# Designing a minibinder against TonB from Alteromonas

The surface of Alteromonas TonB covered by this binder consisted of an exposed β-strand, a neighboring loop rich in aromatic residues, and a short helix beyond it. The binder, an 80-residue miniprotein, met that surface with two strands and its second helix.

Target sequence: MRKILLFASTMLVIGCSSTDKNAIAPLDLRTSEELVKDYWVLSERAYPSYPVSAAKRKLNGCVVFQYVINSEGEPQNIKTIKFLPDNTFVPEGKKALKKLRWKPSESNTSAQPVLTTVEWSFTLDDVAGTPDCKLESL

Starting binder sequence: MKQEELVEEMLKEYKKLKKKKGNKKFTIVKGYIRGKLGGDDEPLLIVFPYFDDDDDDKDRKKYEKLYEKNYKKYLKKLKQ

Co-folded model of the target and the binder:
């Protein structure tokens, strides 16, 4: 007679909780990036270096990365989403992004992760043209 | 202001090196890098040398290392 129904253990979620097991999905701020500072305050700033190969080519450029500021204030899930005129600036831009750190803002008591972008633009004084990777295409 | 003074110091150093080298392949470059991180951000003024001589890897690496050292020091001083 001991048929202890094993109902409880079947609540094993379908859950592919194998995704970063973070409890909180990132808030998508990619279209409202001015709001990022309401959640995260930059605590360690970094800048890319200008690639020497680009300087030799007299090349201005830009690169855009998408990433998450995770609950520890570190960049995560970095994706290169645009670059001009070619990928020459990508390595230095990504390296700088990986060095960035944030602290939660005063109102961000839950350390809410956010999804956002960064644009790095690179301009030489003697080279005309303003790179703008965030110009929308039609 | 503070960026301009630090850039001027680096520019003076690189001009001395260019004269000492006497080599047309030593080029001094000025520019800026702008990062848009969750809003507006001010541009970072930069100055760096490069030595465009494929036959002299030792000099090229030497000046790249000097730039990296100066650039790190520059960024550190801007944080103060």
């Amino acid at each position: 007679m001991r048929k202890i129904l094993l109902f409880a253990s079947t609540m094993l979620v379908i859950g592919c909780s194998s995704t970063d097991k973070n409890a909180i999905a990132p808030l998508d701020l990619r279209t409202s990036e001015e709001l990022v500072k309401d959640y995260w305050v930059l605590s360690e700033r970094a800048y890319p270096s200008y690639p020497v190969s680009a300087a030799k080519r007299k090349l201005n450029g830009c690169v855009v990365f998408q990433y998450v500021i995770n609950s520890e204030g570190e960049p995560q899930n970095i994706k290169t989403i645009k670059f001009l005129p070619d990928n020459t600036f990508v390595p230095e831009g990504k390296k700088a992004l990986k060095k960035l750190r944030w602290k939660p803002s005063e109102s961000n008591t839950s350390a809410q992760p956010v999804l956002t972008t960064v644009e790095w633009s690179f301009t030489l004084d003697d080279v005309a043209g303003t790179p703008d990777c965030k110009l929308e295409s039609l | 202001m503070k960026q301009e003074e630090l850039v001027e110091e680096m520019l003076k150093e690189y001009k001395k090196l260019k004269k000492k080298k006497g080599n047309k392949k030593f080029t001094i470059v000025k520019g800026y890098i702008r990062g848009k991180l969750g809003g507006d951000d001010e541009p970072l003024l930069i100055v760096f040398p490069y030595f465009d001589d494929d036959d002299d890897d030792k000099d090229r690496k030497k000046y790249e290392k000097l730039y990296e050292k100066n650039y790190k020091k520059y960024l550190k001083k801007l944080k103060q």

The binder's first strand paired through backbone hydrogen bonds with target residues Glu119 to Asp125, while its second strand lay across the loop and helix. All structures here were modeled, and the effects on binding are estimates that no experiment has tested. Each variant was built from the best design so far and compared with it.

## The two strands and the aromatic loop

Variant 1 combined D41Y, Y50F and E64Y, and predicted binding was reduced. Binder Asp41 had had no stable partner, whereas tyrosine reached the target's Leu42, Arg45, Tyr47 and Trp120 and hydrogen-bonded to its Ala46 backbone. Binder Tyr64 settled against target Val52, but Phe50 lost touch with that valine. The added contacts left the decline unexplained.

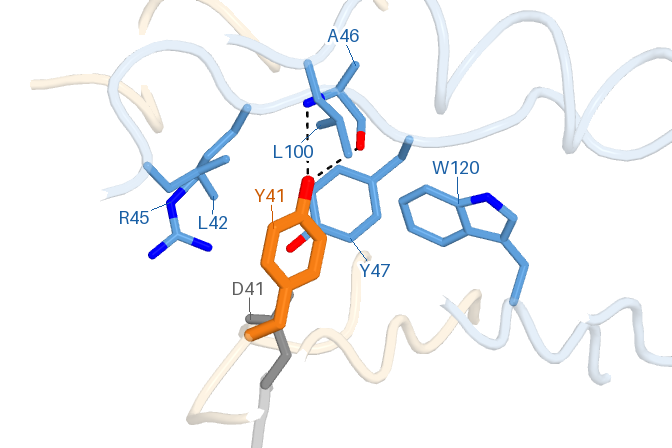
D41Y near target Leu42, Arg45, Tyr47 and Trp120, with the old side chain gray, the new one orange and target residues blue. These views use one predicted model apiece and draw its polar contacts as dashes; the text goes by what most predictions agree on, which may be fewer bonds.

With R34Q and L44M, variant 2 also saw computed binding go down. Binder Gln34 kept the backbone pairing with target Ser121, and Met44 covered target Tyr47 as leucine had. The contacts offered no clear cause.

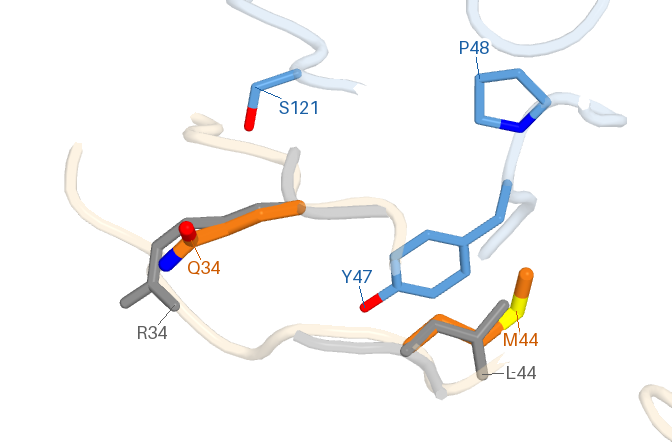
R34Q and L44M with target Tyr47, Pro48 and Ser121.

Variant 3 carried I33V, R34K and D41E, and computed binding went down sharply. Binder Ile33 had nestled among the target's Pro48, Tyr50 and Phe122; the shorter valine reached only the proline and phenylalanine. Binder Lys34 kept its backbone pairing, and Glu41 found no steady partner. The pose shifted, drawing binder Leu44 and Ile46 off the target's loop tyrosines, perhaps because the nonpolar center fitted less well.

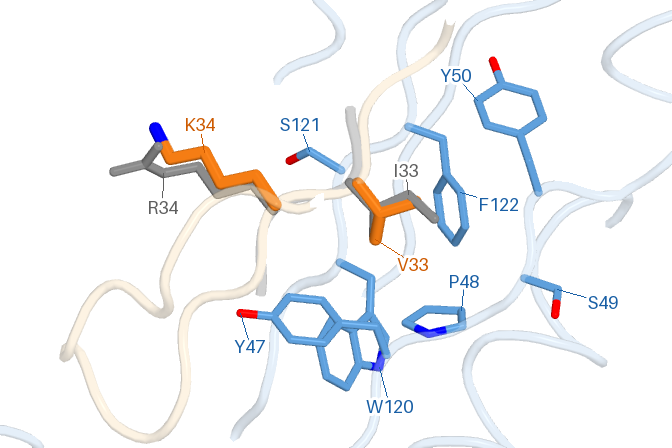
I33V and R34K with target Pro48, Tyr50, Ser121 and Phe122.

I33Y, Y67F and K79M in variant 4 greatly reduced predicted binding, and the binder could not be placed reliably. Binder positions 67 and 79 had only grazed the target, so crowding of the Ile33 site by a tyrosine ring was a plausible, unproven cause.

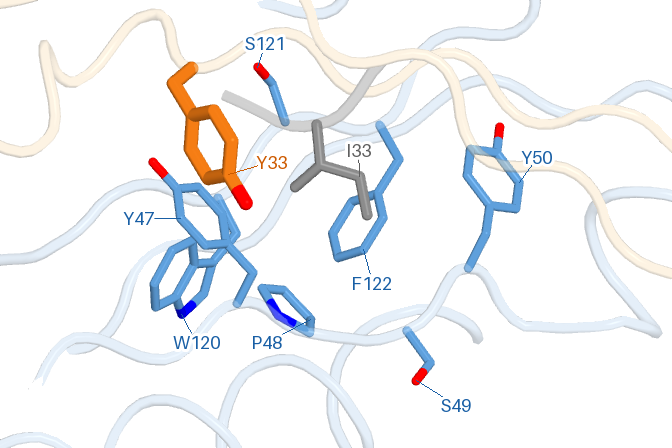
I33Y, with the variant laid onto the earlier design's pose, near target Pro48, Tyr50 and Phe122.

Variant 5 introduced Y32F, I46V and F48D, and predicted binding was again much reduced, with no dependable pose. Binder Tyr32 had rested on target Thr123, Ile46 on target Tyr50, and Phe48 on that tyrosine and Ala55. An aspartate would be costly to bury on such a nonpolar patch, although its effect was not isolated.

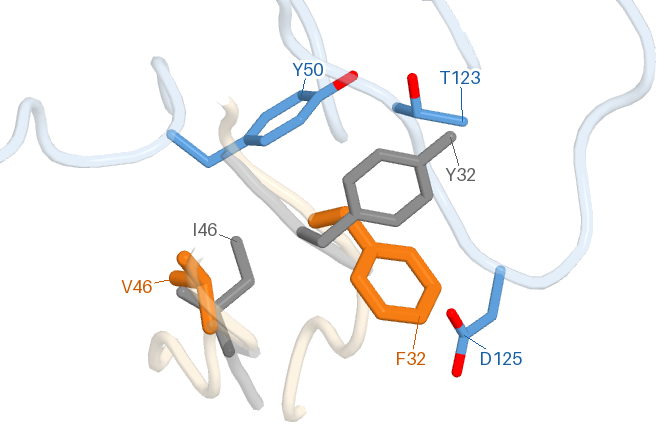
Y32F and I46V with target Tyr50, Thr123 and Asp125.

For variant 6, with Y32G, I33L and Y71F, computed binding went far down. Binder Gly32 retained the backbone pairing with target Thr123 but had no side chain to cover it. Binder Leu33 exchanged the target's Tyr50 for Tyr47. Binder Phe71 also turned to Tyr47, lacking the hydroxyl that had bonded to the target's Pro48 backbone. Glycine's weak preference for strands may have contributed.

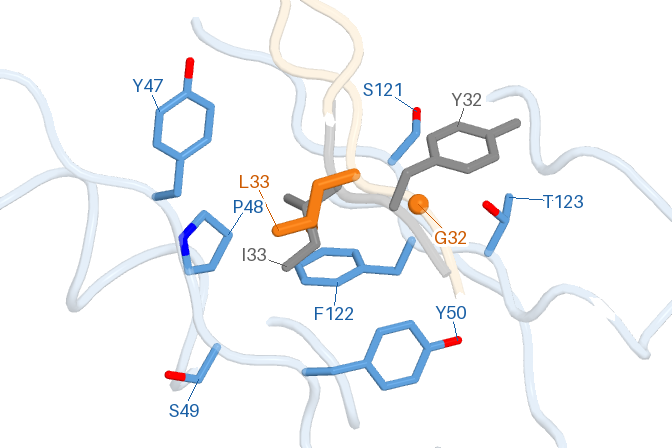
I33L and Y32G with target Tyr47, Pro48, Phe122 and Thr123.

Variant 7 brought together K36R, Y71F and L75K, and predicted binding was reduced. Binder Arg36 added salt bridges with target Glu119 and Asp132 to the existing backbone pairing. Binder Phe71 again moved from the target's Pro48 to Tyr47, while Lys75 gave up the contact leucine had made with that ring. Exposed salt bridges compete with water and may not have repaid the lost packing.

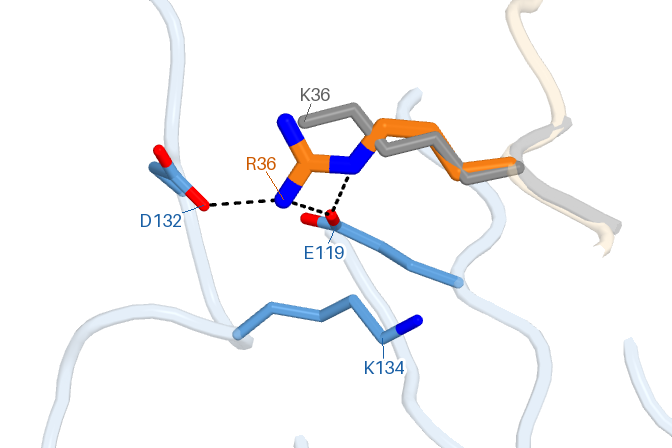
K36R with target Glu119, Asp132 and Lys134.

I33E and L37M, in variant 8, sent computed binding steeply down and left the binder's placement uncertain. Glutamate put a charge where binder Ile33 had met nonpolar rings, probably a poor match. Methionine, however, also replaced binder Leu37, which had lain against target Leu100 and Val118.

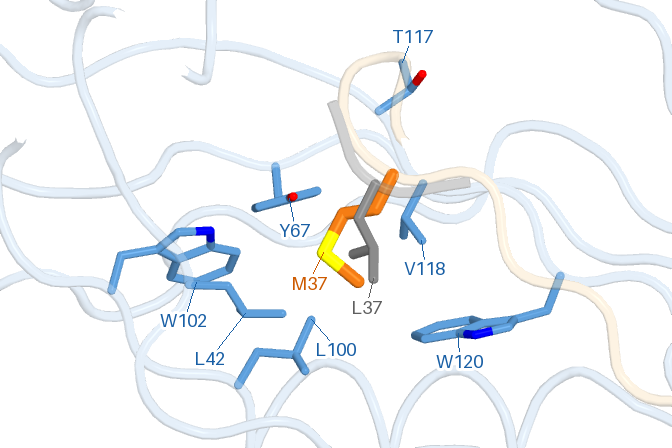
L37M near target Leu100, Val118 and Trp120.

Variant 9 paired Y32L with L44V, and predicted binding was strongly reduced. No trustworthy pose emerged. The original binder residues had covered target Thr123 and Tyr47, respectively, and the smaller replacements may have covered too little.

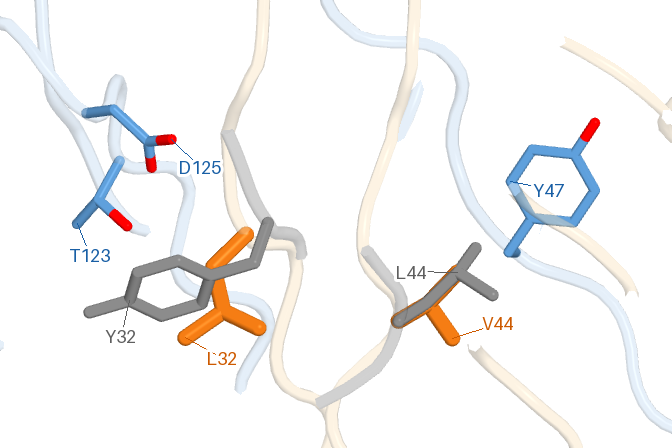
Y32L and L44V with target Tyr47, Thr123 and Asp125.

## Along the paired strand and into the turn

Variant 10 carried G31A, P43M and Y71H, and computed binding went up. Binder Gly31 had only brushed the target strand, whereas alanine's methyl group met target Tyr50 and Leu124, plausibly filling a small nonpolar gap. Binder Met43, like the proline before it, made no lasting contact. Binder His71 lost the hydrogen bond to target Pro48, which suggested that bond was dispensable. Elsewhere, binder Glu42 gained a salt bridge with target Arg45, and Ile46 left target Tyr50. No substitution could be credited alone, and all three were carried forward in the new best design so far.

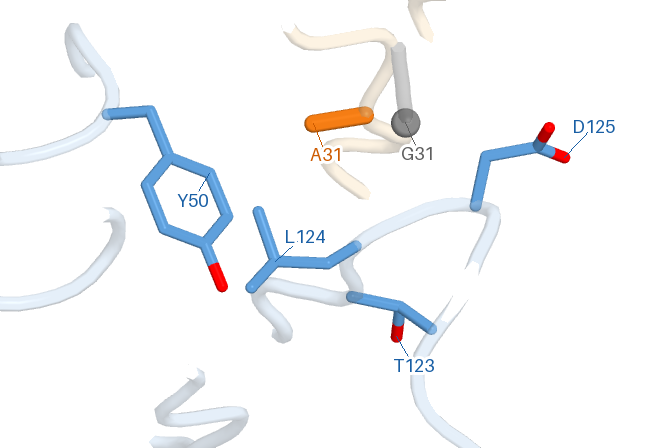
G31A with target Tyr50, Thr123, Leu124 and Asp125.

Y32N and Y50I followed in variant 11, and predicted binding was reduced. Binder Tyr32 had by now been lying against target Asp125 and hydrogen-bonding to it; asparagine kept only the backbone pairing with target Thr123. Binder Ile50 still met target Ala55 and Lys56 but missed Val52. Both replacements apparently lacked tyrosine's reach.

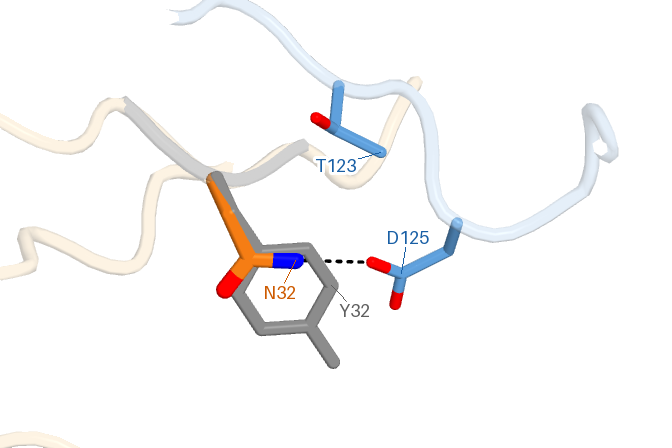
Y32N with target Thr123 and Asp125.

In variant 12, G35T and G38P improved predicted binding. Both binder glycines had scarcely engaged the target. Thr35 now rested against target Trp120 and hydrogen-bonded to it, while Pro38, in the turn, fitted against the target's Glu33, Val36 and Thr116. Threonine suits strands and proline restricts a turn, so added rigidity may have helped alongside the contacts. Binder Asp40 also gained a salt bridge with target Arg45. Both substitutions were kept, making this the best design so far.

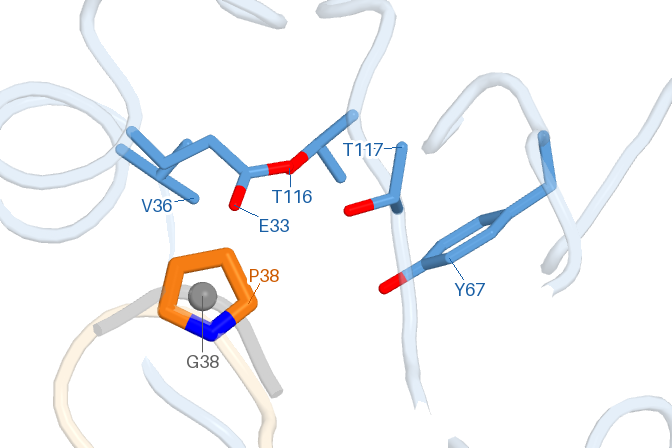
G38P with target Glu33, Val36 and Thr116.

## The short helix and the flanks of the interface

Variant 13 combined D40L with Y50R, and computed binding went down a long way. Binder Leu40 traded the salt bridge with target Arg45 for packing against the target's Leu42, Arg45, Tyr47 and Trp120. Binder Arg50 left target Val52 and formed a salt bridge with Asp126, but came near the positive Lys58. The pose shifted, costing binder Thr35 its hydrogen bond to target Trp120 and Lys36 its pairing with target Glu119.

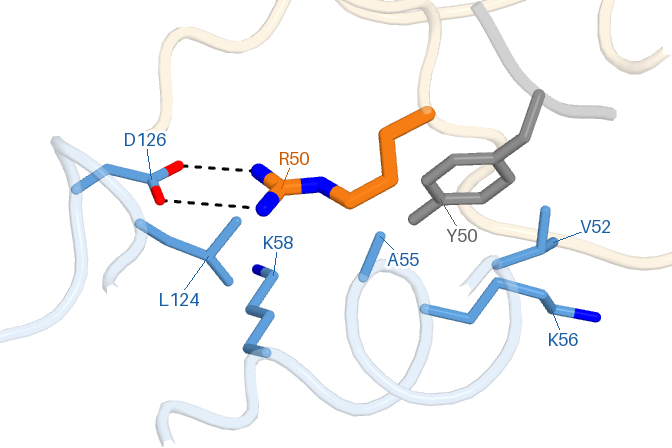
Y50R with target Val52, Lys56, Lys58 and Asp126.

Predicted binding was also greatly reduced by P49I and Y50R in variant 14. Neither side chain at binder position 49 held any target residue. Binder Arg50 again sat between the target's Asp126 and Lys58, and Tyr32 lost its hydrogen bond to target Asp125. Charge repulsion may have mattered, as may the removal of proline's backbone constraint.

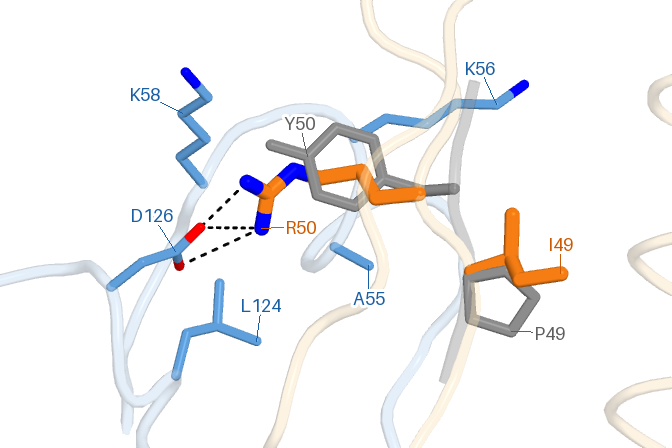
Y50R and P49I, with the old binder laid onto the new pose, near target Lys56, Lys58 and Asp126.

Variant 15 had K30P, E42Q and Y50R, and computed binding went down heavily. Binder Pro30 preserved the contacts with target Asp125. Neutral Gln42 lost the salt bridge to target Arg45 and the hydrogen bond and packing with target Tyr47. Binder Arg50 kept its Asp126 and Lys58 neighbors but left the target's Val52, Ala55 and Lys56, so the second strand seemed loosened at both ends.

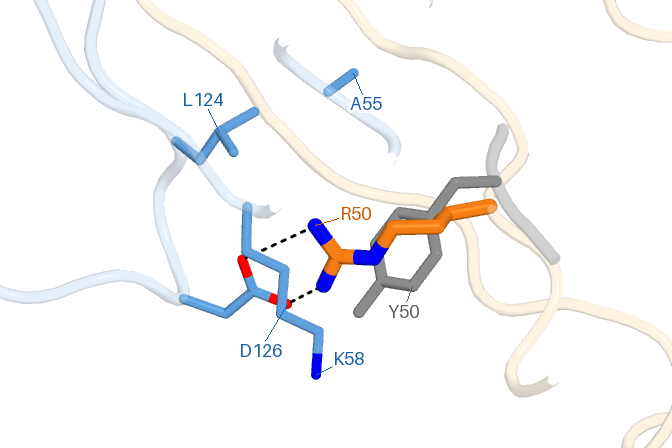
Y50R, with the old binder laid onto the new pose, near target Ala55, Lys58 and Asp126.

With Y32R and Y50R, variant 16 showed reduced predicted binding. Binder Arg32 replaced tyrosine's hydrogen bond and packing at target Asp125 with a salt bridge. Binder Arg50 once more bridged to target Asp126, approached Lys58 and abandoned Val52. Its recurrence in weaker predictions suggested that arginine suited this lysine-lined site poorly.

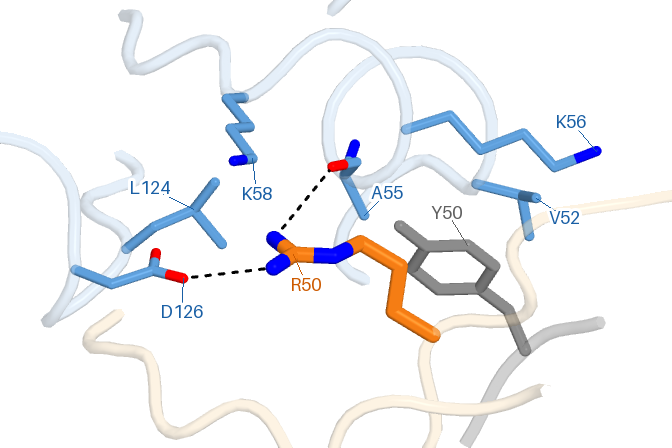
Y50R with target Val52, Ala55, Lys58 and Asp126.

K36S, L37I and F48M made up variant 17, for which predicted binding was sharply reduced. Binder Ser36 stayed paired with target Glu119. Binder Ile37 kept the target's Leu100 and Val118 but swapped Leu42 for Trp120, and Met48 added target Val52 to phenylalanine's partners. Meanwhile binder Thr35 lost its hydrogen bond to Trp120, and Glu42 let go of target Tyr47. Isoleucine's different branching may have disturbed this cluster.

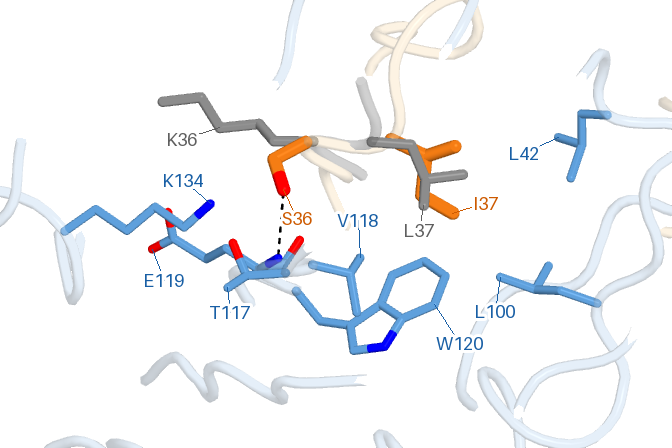
L37I and K36S with target Leu42, Leu100, Val118, Glu119 and Trp120.

Variant 18 joined Y32R to R34E, and predicted binding was essentially unchanged, so neither was adopted. Binder Arg32 touched target Thr123 and formed a salt bridge with Asp125, while Glu34 kept the backbone pairing with target Ser121. This pointed toward Y50R as the liability in variant 16, unless R34E was compensating for Y32R here.

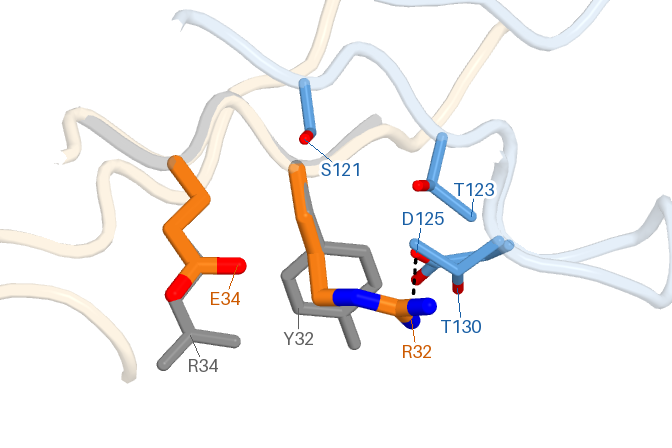
Y32R and R34E with target Ser121, Thr123 and Asp125.

## The interface as a whole

The best design overall was variant 12, which carried G31A, G35T, G38P, P43M and Y71H. Its predicted binding was improved over the start, and its interface was modeled with confidence.

Final binder sequence: MKQEELVEEMLKEYKKLKKKKGNKKFTIVKAYIRTKLPGDDEMLLIVFPYFDDDDDDKDRKKYEKLYEKNHKKYLKKLKQ

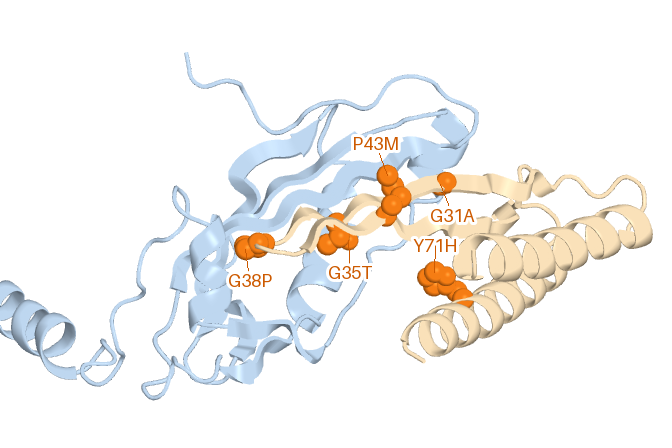
The whole final complex, with the target pale blue, the binder pale orange and side chains that differ from the start as orange spheres.

Because substitutions always came in groups, each positional preference remained an inference. The predictions favored a strand whose backbone at binder positions 30, 32, 34 and 36 paired with target Asp125, Thr123, Ser121 and Glu119. Between these, they favored close-fitting side chains: alanine at 31 against target Tyr50 and Leu124, isoleucine at 33 against Pro48 and Phe122, and threonine at 35 against Trp120. Beyond them, leucine at 37 suited the target's Leu42, Leu100 and Val118, and proline suited the turn at 38. Binder position 32 appeared to need a long side chain able to bond with target Asp125, either tyrosine or, alongside Glu34, arginine.

Around the target's loop, the predictions favored acidic residues at binder positions 40 and 42 facing Arg45, and leucines at 44 and 75 covering Tyr47. Toward its short helix, they favored binder Phe48 over target Tyr50 and Ala55, and binder Tyr50 across Val52, Ala55 and Lys56. They argued against replacing binder Ile33, putting charge on the nonpolar patches, placing arginine near target Lys58, or giving up existing packing for an extra salt bridge.